# Side-chain chemistry at an antibody interface with a SpoVG family protein

A surface that mixes charged side chains, exposed backbone and nonpolar rings poses a chemical problem: a binder must cover the nonpolar parts while compensating the polar groups for the water it displaces. A SpoVG family protein from Acidobacteriota presented such a site, formed mainly of strands and loops, to an antibody Fv. All structures and binding effects described here were inferred by computation, not observed in experiments.

Target sequence: MQTTTQGDTLIVKISPNDAGNPPGKLADAELHFAEGPLSGLKMIGFAIWERRGGGGRNVTFPARQYSVNGERRSFALLRPIVDTNAQERVRDLILQAYAVHEAAL

Starting Fv: VH: QVQLVQSGAEVKKPGSSVKVSCKASGYIFINYAIHWVRQAPGQGLEWMGEISLAFGTKDYNQRFKGRVTITADESTSTAYMELSSLRSEDTAVYYCARSPLSSISPFDIWGQGTLVTVSS VL: DIVMTQTPLSLSVTPGQPASISCRSSQSLLYRKGINALHWYLQKPGQSPQLLIYEASKRFSGVPDRFSGSGSGTDFTLKISRVEAEDVGVYYCMQTYGAPITFGQGTKLEIK

A model of the two together, with the target as the first chain:
């Protein structure tokens, strides 16, 4: 049963949170780009979290912090241009890579 | 100064709805989850649900049978809780509270509470 | 749902004397790496709850050291070594191990 694809053009690297600190964080993740104008680059700062009650897993995206009128704000660096499902595809890819990593332990 | 400031007290009739706001300041809003907790007069605390913009998730206590809707507006750093089909037993003080994203984290900052009175 | 049971439900204490409040959960709150998802709050009269102890034994910032928490798994205790007048209110334990998040019934502490 498997896997949607895309491992060969976009590689997900999993770094487990073996220390368990903070509690609830399972791993950090990176996107490594194998093809195109981003080839040889990576995007860091993704994290994988356990949901309360064991109902699944969540992903946080790397985000930029900034100030607006003295208020600190944050928003994801990887955002949809039009397709609101675009982040979900990346989230699914990361979670799938984590499931593979977890199964290989 | 980190704080959560809630909207003012409300008096409602049975069958109507109430929407309570919770304005966050002093921290980066999306880095924390917002929870809603209520307390009927002379009673204990009851968790209603949570929203996390960082995760894109909402979770609700099933005891409210889908009557609770929790939303948030990142641009105003404000969370909302709407309770529909109000009954007299929904008379309570409603609190918002924040937690770090860890699934086991405590609620470290609470709003001042909003009294909602439901009477005919 | 995880049921949280506090004892006693009411406590009357002479100033300067110790107080102890028990919290028992219907299932283990022991999370990964030995951390318990159990927290203690004080609700002073007319106020919002305030965090005292988190993860069973960790004192929150600004909380006096006369407050301490202990226990693991299903049995937890909050202790106040010397009760002061400002400690009056209702104490709640709260679990964040599972959804829904649940509280104990509360323990009302009074000065006699």

Numbering runs sequentially along each chain rather than following an antibody scheme. H: and L: mark the binder's heavy and light chains, and unprefixed residues belong to the target.

## Around the target's Arg52

H:Glu50Ser replaced a CDR-H2 glutamate that formed a salt bridge with Arg52. Its predicted effect was to weaken binding relative to the starting design. Serine made no lasting contact, and a new hydrogen bond from H:Ser103 to the target backbone apparently could not make up for the lost charge pair.

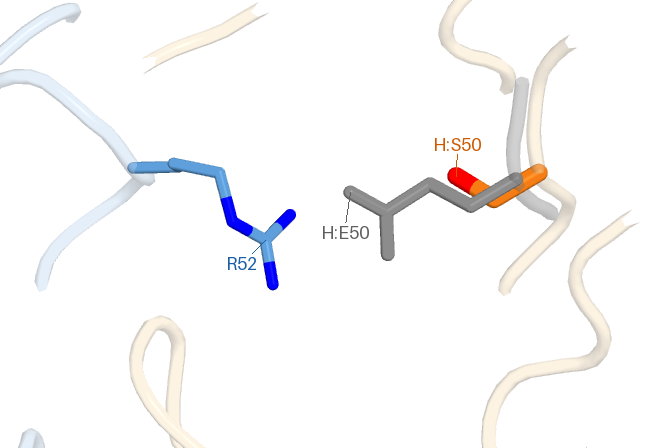
H:Glu50Ser beside Arg52, with the old side chain in gray, the new one in orange and the target in blue. Throughout, dashed lines are the polar contacts of just the one model drawn; the description keeps to bonds found in a majority of the models.

L:Ala99Asp changed a CDR-L3 alanine that only grazed Arg52. The modelled complex was tighter than that of the starting design, and this variant became the best design so far. Aspartate lay against Arg52 and formed a salt bridge with it. That pairing probably outweighed the loss of a hydrogen bond between the H:Ser103 backbone and Arg52, and of the salt bridge from L:Arg32 to the target's Glu50.

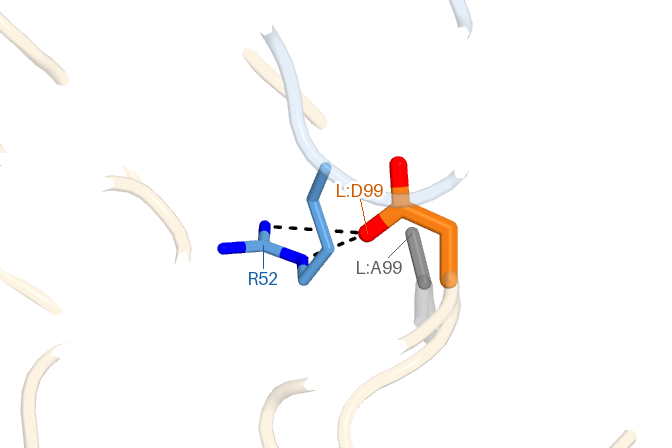
L:Ala99Asp beside Arg52.

## The CDR-H3 loop

H:Ile104Glu put an acid in place of an isoleucine resting on Pro23. It rendered the binder far less potent in the predictions. Glutamate still met Pro23 and hydrogen-bonded to the Gly24 backbone, but H:Ser102 and H:Ser103 lost their hydrogen bonds to the target backbone. Stripping water from a carboxylate beside a proline ring was probably costly.

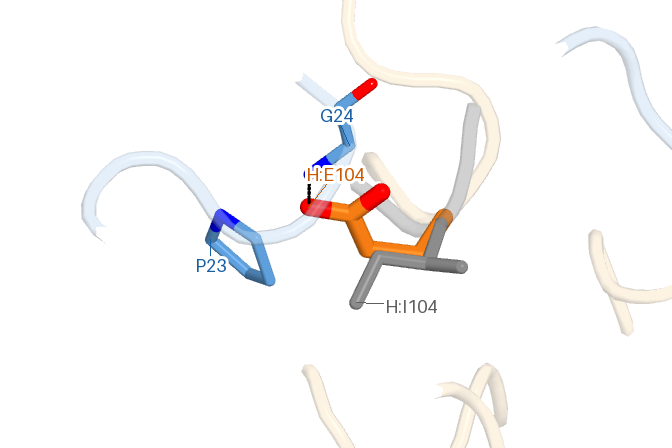
H:Ile104Glu with Pro23 and Gly24.

H:Leu101Tyr + H:Ser103Trp enlarged a leucine that brushed Trp49 and Thr60, and a serine that touched Arg51 and Arg52 while hydrogen-bonding to the target's Glu50 backbone. The variant was expected to bind far less avidly than the best design so far. No reliable bound arrangement emerged. Crowding was plausible, but neither mutation could be blamed individually.

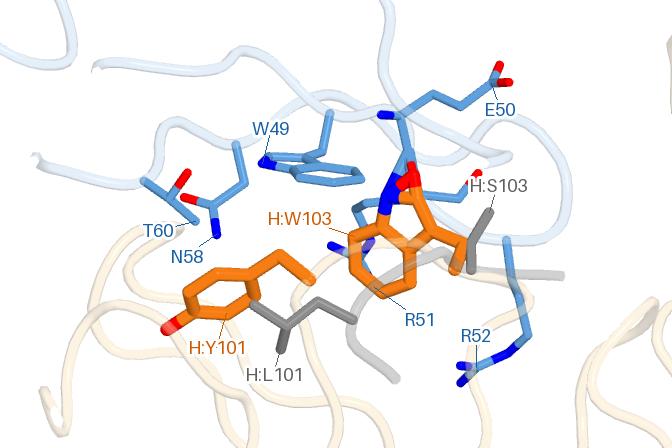
H:Leu101Tyr + H:Ser103Trp with target residues including Trp49, Arg52 and Thr60.

H:Leu101Asp changed only the leucine near Trp49 and Thr60. All told, this variant was computed to bind much more weakly. It could not be placed on the target with confidence, so a mismatch between the charge and the tryptophan ring remained a conjecture.

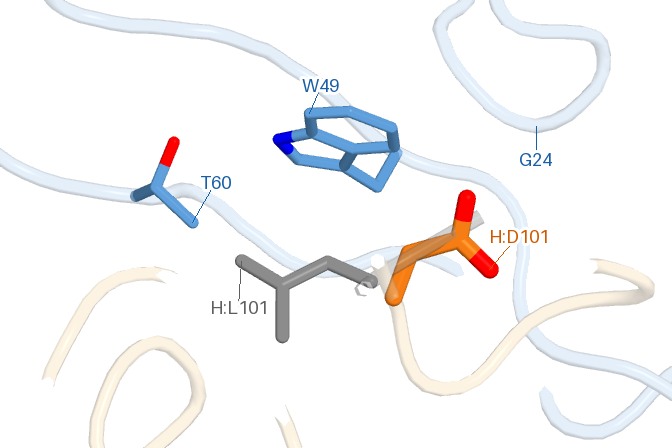
H:Leu101Asp with Gly24, Trp49 and Thr60.

H:Leu101Phe gave the same lightly contacting position an aromatic ring. Were it adopted, the predictions indicated, the target would be held far more weakly. Phenylalanine did pack against Trp49 and Thr60, but L:Tyr31 lost its packing with Gly24, as did L:Asp99 with Arg52. Together, the variants at this position suggested a need for a nonpolar side chain of modest size, and leucine stayed.

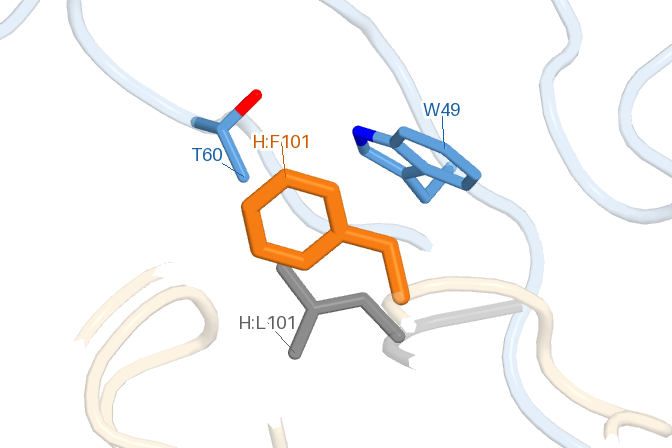
H:Leu101Phe with Trp49 and Thr60.

H:Ser103Pro removed the serine that lay against Arg51 and Arg52 and hydrogen-bonded to the target's Glu50 backbone. Its computed effect was to strengthen binding, and it was carried forward. Proline gave up the hydrogen bond but nestled against the target's Gly24, Glu50 and Arg52. Its compact ring may have filled this space while stiffening the loop.

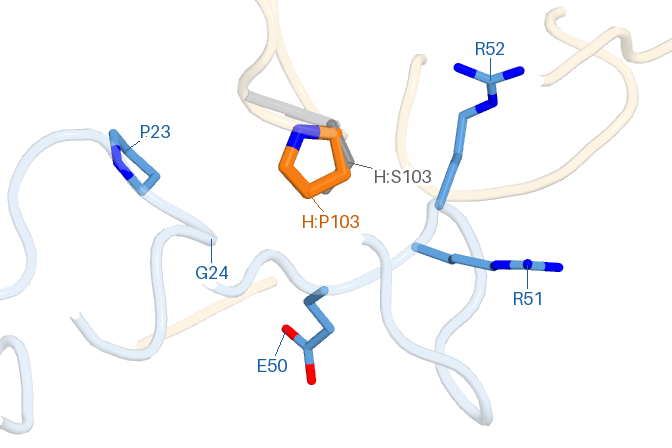
H:Ser103Pro with the target's Pro23, Gly24, Glu50, Arg51 and Arg52.

H:Ser102Tyr replaced the neighbouring serine, which hydrogen-bonded to the Pro23 backbone. The predicted complex was less tight than that of the best design so far. Tyrosine reached Pro22, Pro23 and Trp49, but the hydrogen bond disappeared and H:Leu101 no longer rested on Trp49. The added surface seemed worth less than what it displaced.

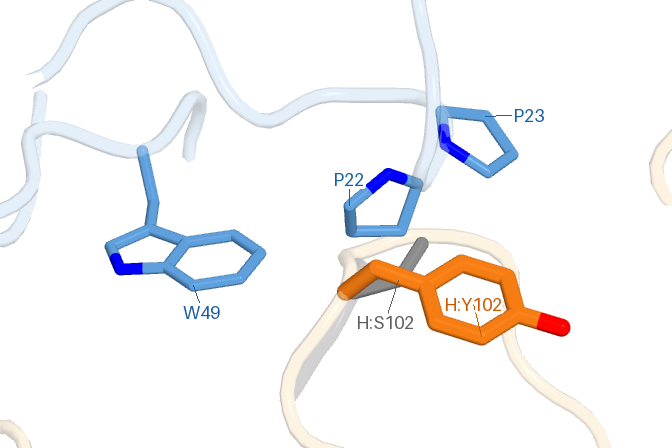
H:Ser102Tyr with Pro22, Pro23 and Trp49.

## Where the light chain meets CDR-H3

L:Ile35Leu exchanged a CDR-L1 isoleucine lying on Pro23 for its isomer. It left the binder's predicted potency essentially unchanged and was not kept. Leucine also covered Pro23, suggesting that either branching pattern could supply this nonpolar contact.

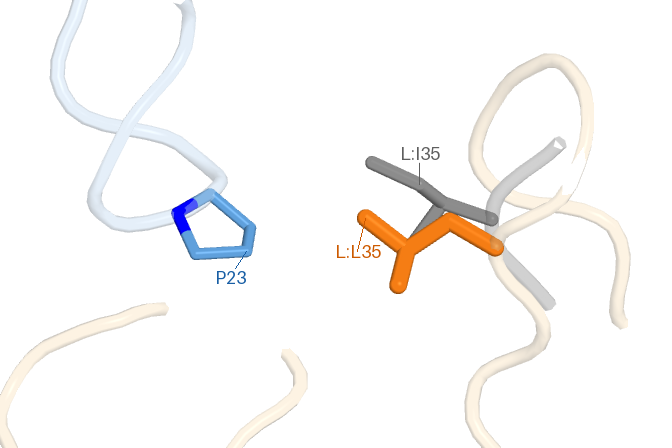
L:Ile35Leu beside Pro23.

H:Pro103Ile put a branched chain in place of the ring touching the target's Gly24, Glu50 and Arg52. The variant was expected to bind much less avidly than the best design so far. Isoleucine contacted Arg51 instead of Gly24, and the L:Asp99 salt bridge, the H:Leu101 contact with Trp49 and a backbone hydrogen bond between L:Tyr97 and Gly53 were lost. Proline's advantage therefore seemed to lie in shape or rigidity more than in hydrophobicity.

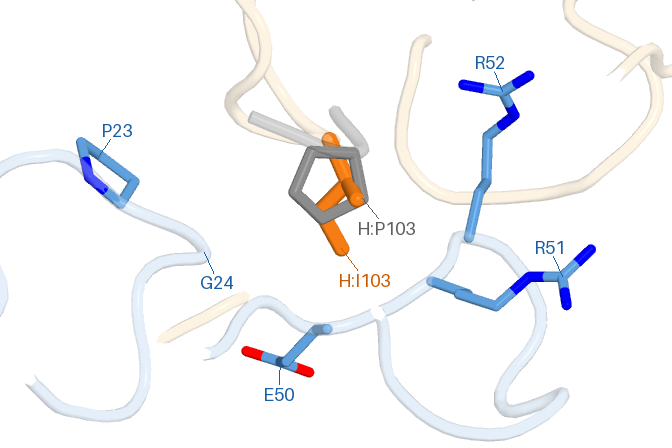
H:Pro103Ile with the target's Pro23, Gly24, Glu50, Arg51 and Arg52.

L:Tyr31Leu replaced a CDR-L1 tyrosine that covered Pro23 and Gly24 and hydrogen-bonded to the target's Glu50. Overall, the variant was modelled as binding more weakly. Leucine found no stable contact, presumably because it lacked both the reach of the ring and its hydroxyl.

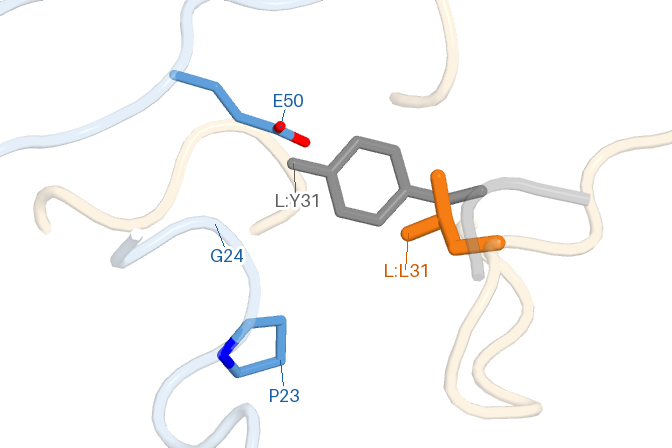
L:Tyr31Leu with the target's Pro23, Gly24 and Glu50.

L:Ile101Val shortened a CDR-L3 side chain lying against Arg52. Had it been adopted, the target would have been held about equally tightly, according to the prediction. Valine preserved the contact, so the extra carbon appeared dispensable, although isoleucine remained in the design.

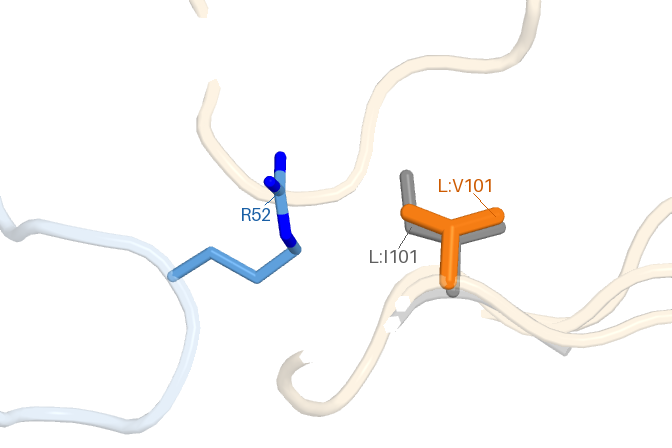
L:Ile101Val beside Arg52.

H:Ser102Lys + H:Pro103Trp replaced both the serine bonded to the Pro23 backbone and the proline set against the target's Gly24, Glu50 and Arg52. The predicted effect was to weaken binding greatly. No trustworthy structure was available to explain this or apportion it, though it was consistent with limited room around CDR-H3.

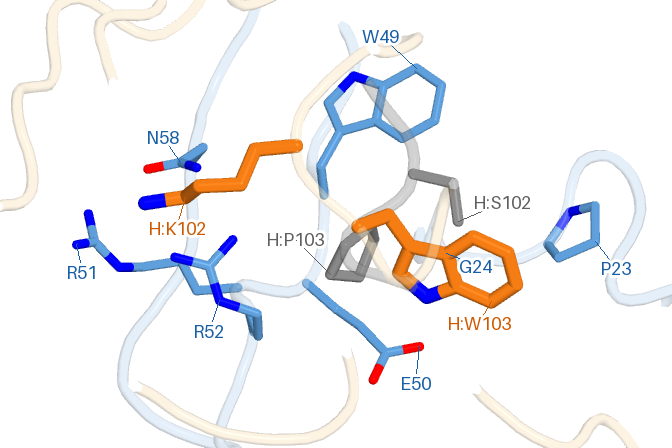
H:Ser102Lys + H:Pro103Trp with target residues including Pro23, Trp49 and Arg52.

## CDR-H1, CDR-H2 and the light-chain loops

H:Ile30Val + L:Lys33Asn trimmed a CDR-H1 isoleucine touching Ser74 and neutralized a CDR-L1 lysine that by then had no persistent partner. The computed complex was tighter than that of the best design so far, and both mutations were kept. Valine still met Ser74, while asparagine skimmed Ala19 and Gly20. These contacts did not explain the gain, and neither mutation was tested alone.

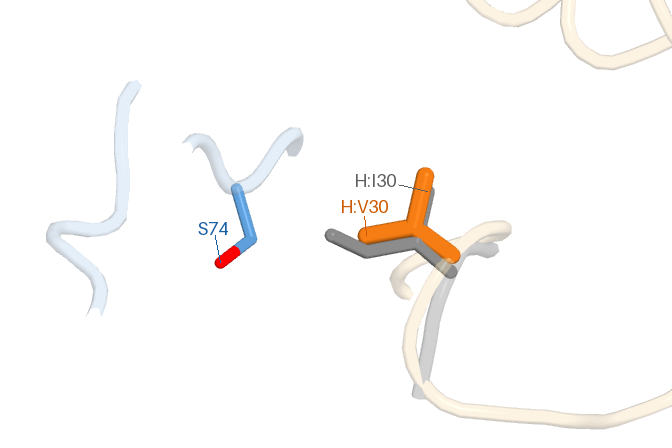
H:Ile30Val beside Ser74.

H:Thr57Ser + L:Gly98Ala altered a CDR-H2 threonine in marginal contact with Arg51 and Asn58, and a CDR-L3 glycine grazing Arg52 and Gly53. The pair rendered the binder neither clearly more nor less potent in the predictions and was set aside. Serine brushed only Arg51 and alanine kept glycine's neighbours, contacts probably too slight to matter.

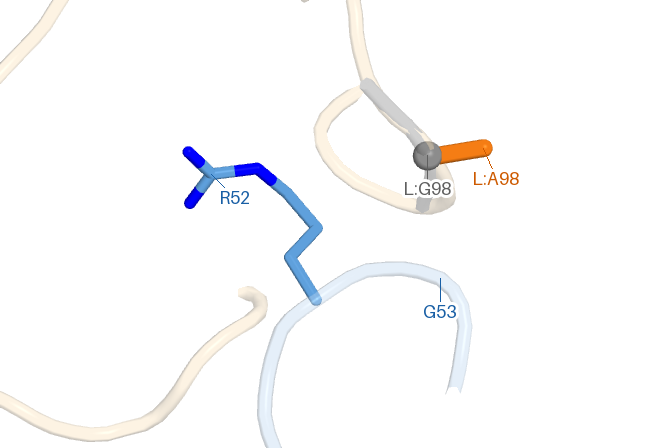
L:Gly98Ala with Arg52 and Gly53.

H:Asn31Ser shortened a CDR-H1 asparagine that just reached Ser74. The variant was expected to bind about as well as the best design so far and was not retained. Serine made no steady contact, suggesting that the amide had contributed little.

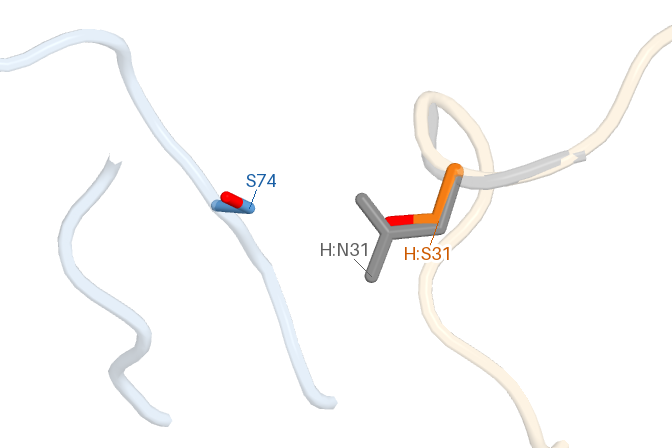
H:Asn31Ser near Ser74.

L:Tyr97Phe removed the hydroxyl from a CDR-L3 residue whose backbone hydrogen-bonded to that of Gly53. All told, predicted binding was much the same, and tyrosine stayed. The hydrogen bond survived, presumably because it did not involve the side chain.

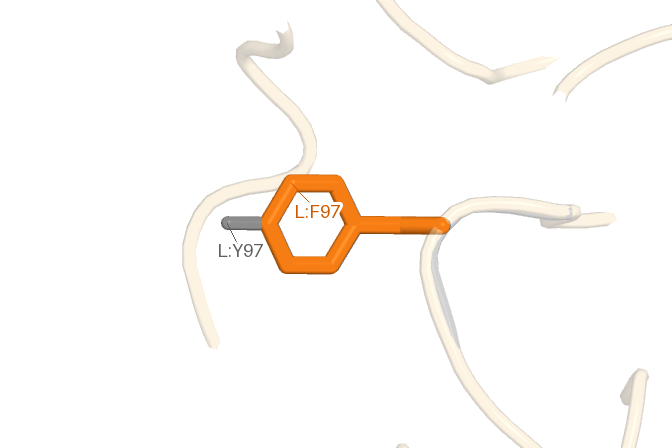
L:Tyr97Phe, with no target residue near enough to be drawn.

## The interface as a whole

The best design overall carried H:Ile30Val + H:Ser103Pro + L:Lys33Asn + L:Ala99Asp. It was predicted to bind far better than the starting Fv, through a confidently modelled interface.

Final Fv: VH: QVQLVQSGAEVKKPGSSVKVSCKASGYIFVNYAIHWVRQAPGQGLEWMGEISLAFGTKDYNQRFKGRVTITADESTSTAYMELSSLRSEDTAVYYCARSPLSPISPFDIWGQGTLVTVSS VL: DIVMTQTPLSLSVTPGQPASISCRSSQSLLYRNGINALHWYLQKPGQSPQLLIYEASKRFSGVPDRFSGSGSGTDFTLKISRVEAEDVGVYYCMQTYGDPITFGQGTKLEIK

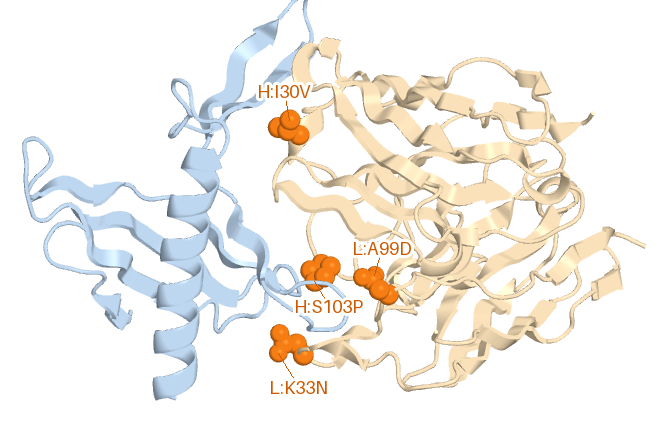
The final complex, with the target in pale blue, the binder in pale orange and side chains that differ from the start as orange spheres.

The predictions favored a binder that met Arg52 with the acids H:Glu50 and L:Asp99, supported by isoleucine or valine at L:101. Around Pro23 they favored nonpolar cover from H:Ile104 and from isoleucine or leucine at L:35, with L:Tyr31 also reaching the target's Glu50. CDR-H3 did best with leucine at H:101, a small hydrogen-bonding serine at H:102 and a compact proline at H:103.

Other positions carried contacts but were never varied. H:Ile28 lay against Gln65 and the strand from Arg72 to Ser74, and H:Phe55 against Trp49, Asn58 and Thr60. H:Asp59 paired with Arg51, and L:Arg32 with the target's Glu50.

Conservative mutations at lightly contacting positions outside CDR-H3 were tolerated. The changes to avoid, by these predictions, were removing an acid beside Arg52, trading L:Tyr31 for a shorter aliphatic residue, placing a negative charge at H:101 or H:104, and introducing bulky side chains from H:101 to H:103, even where they offered more local contact.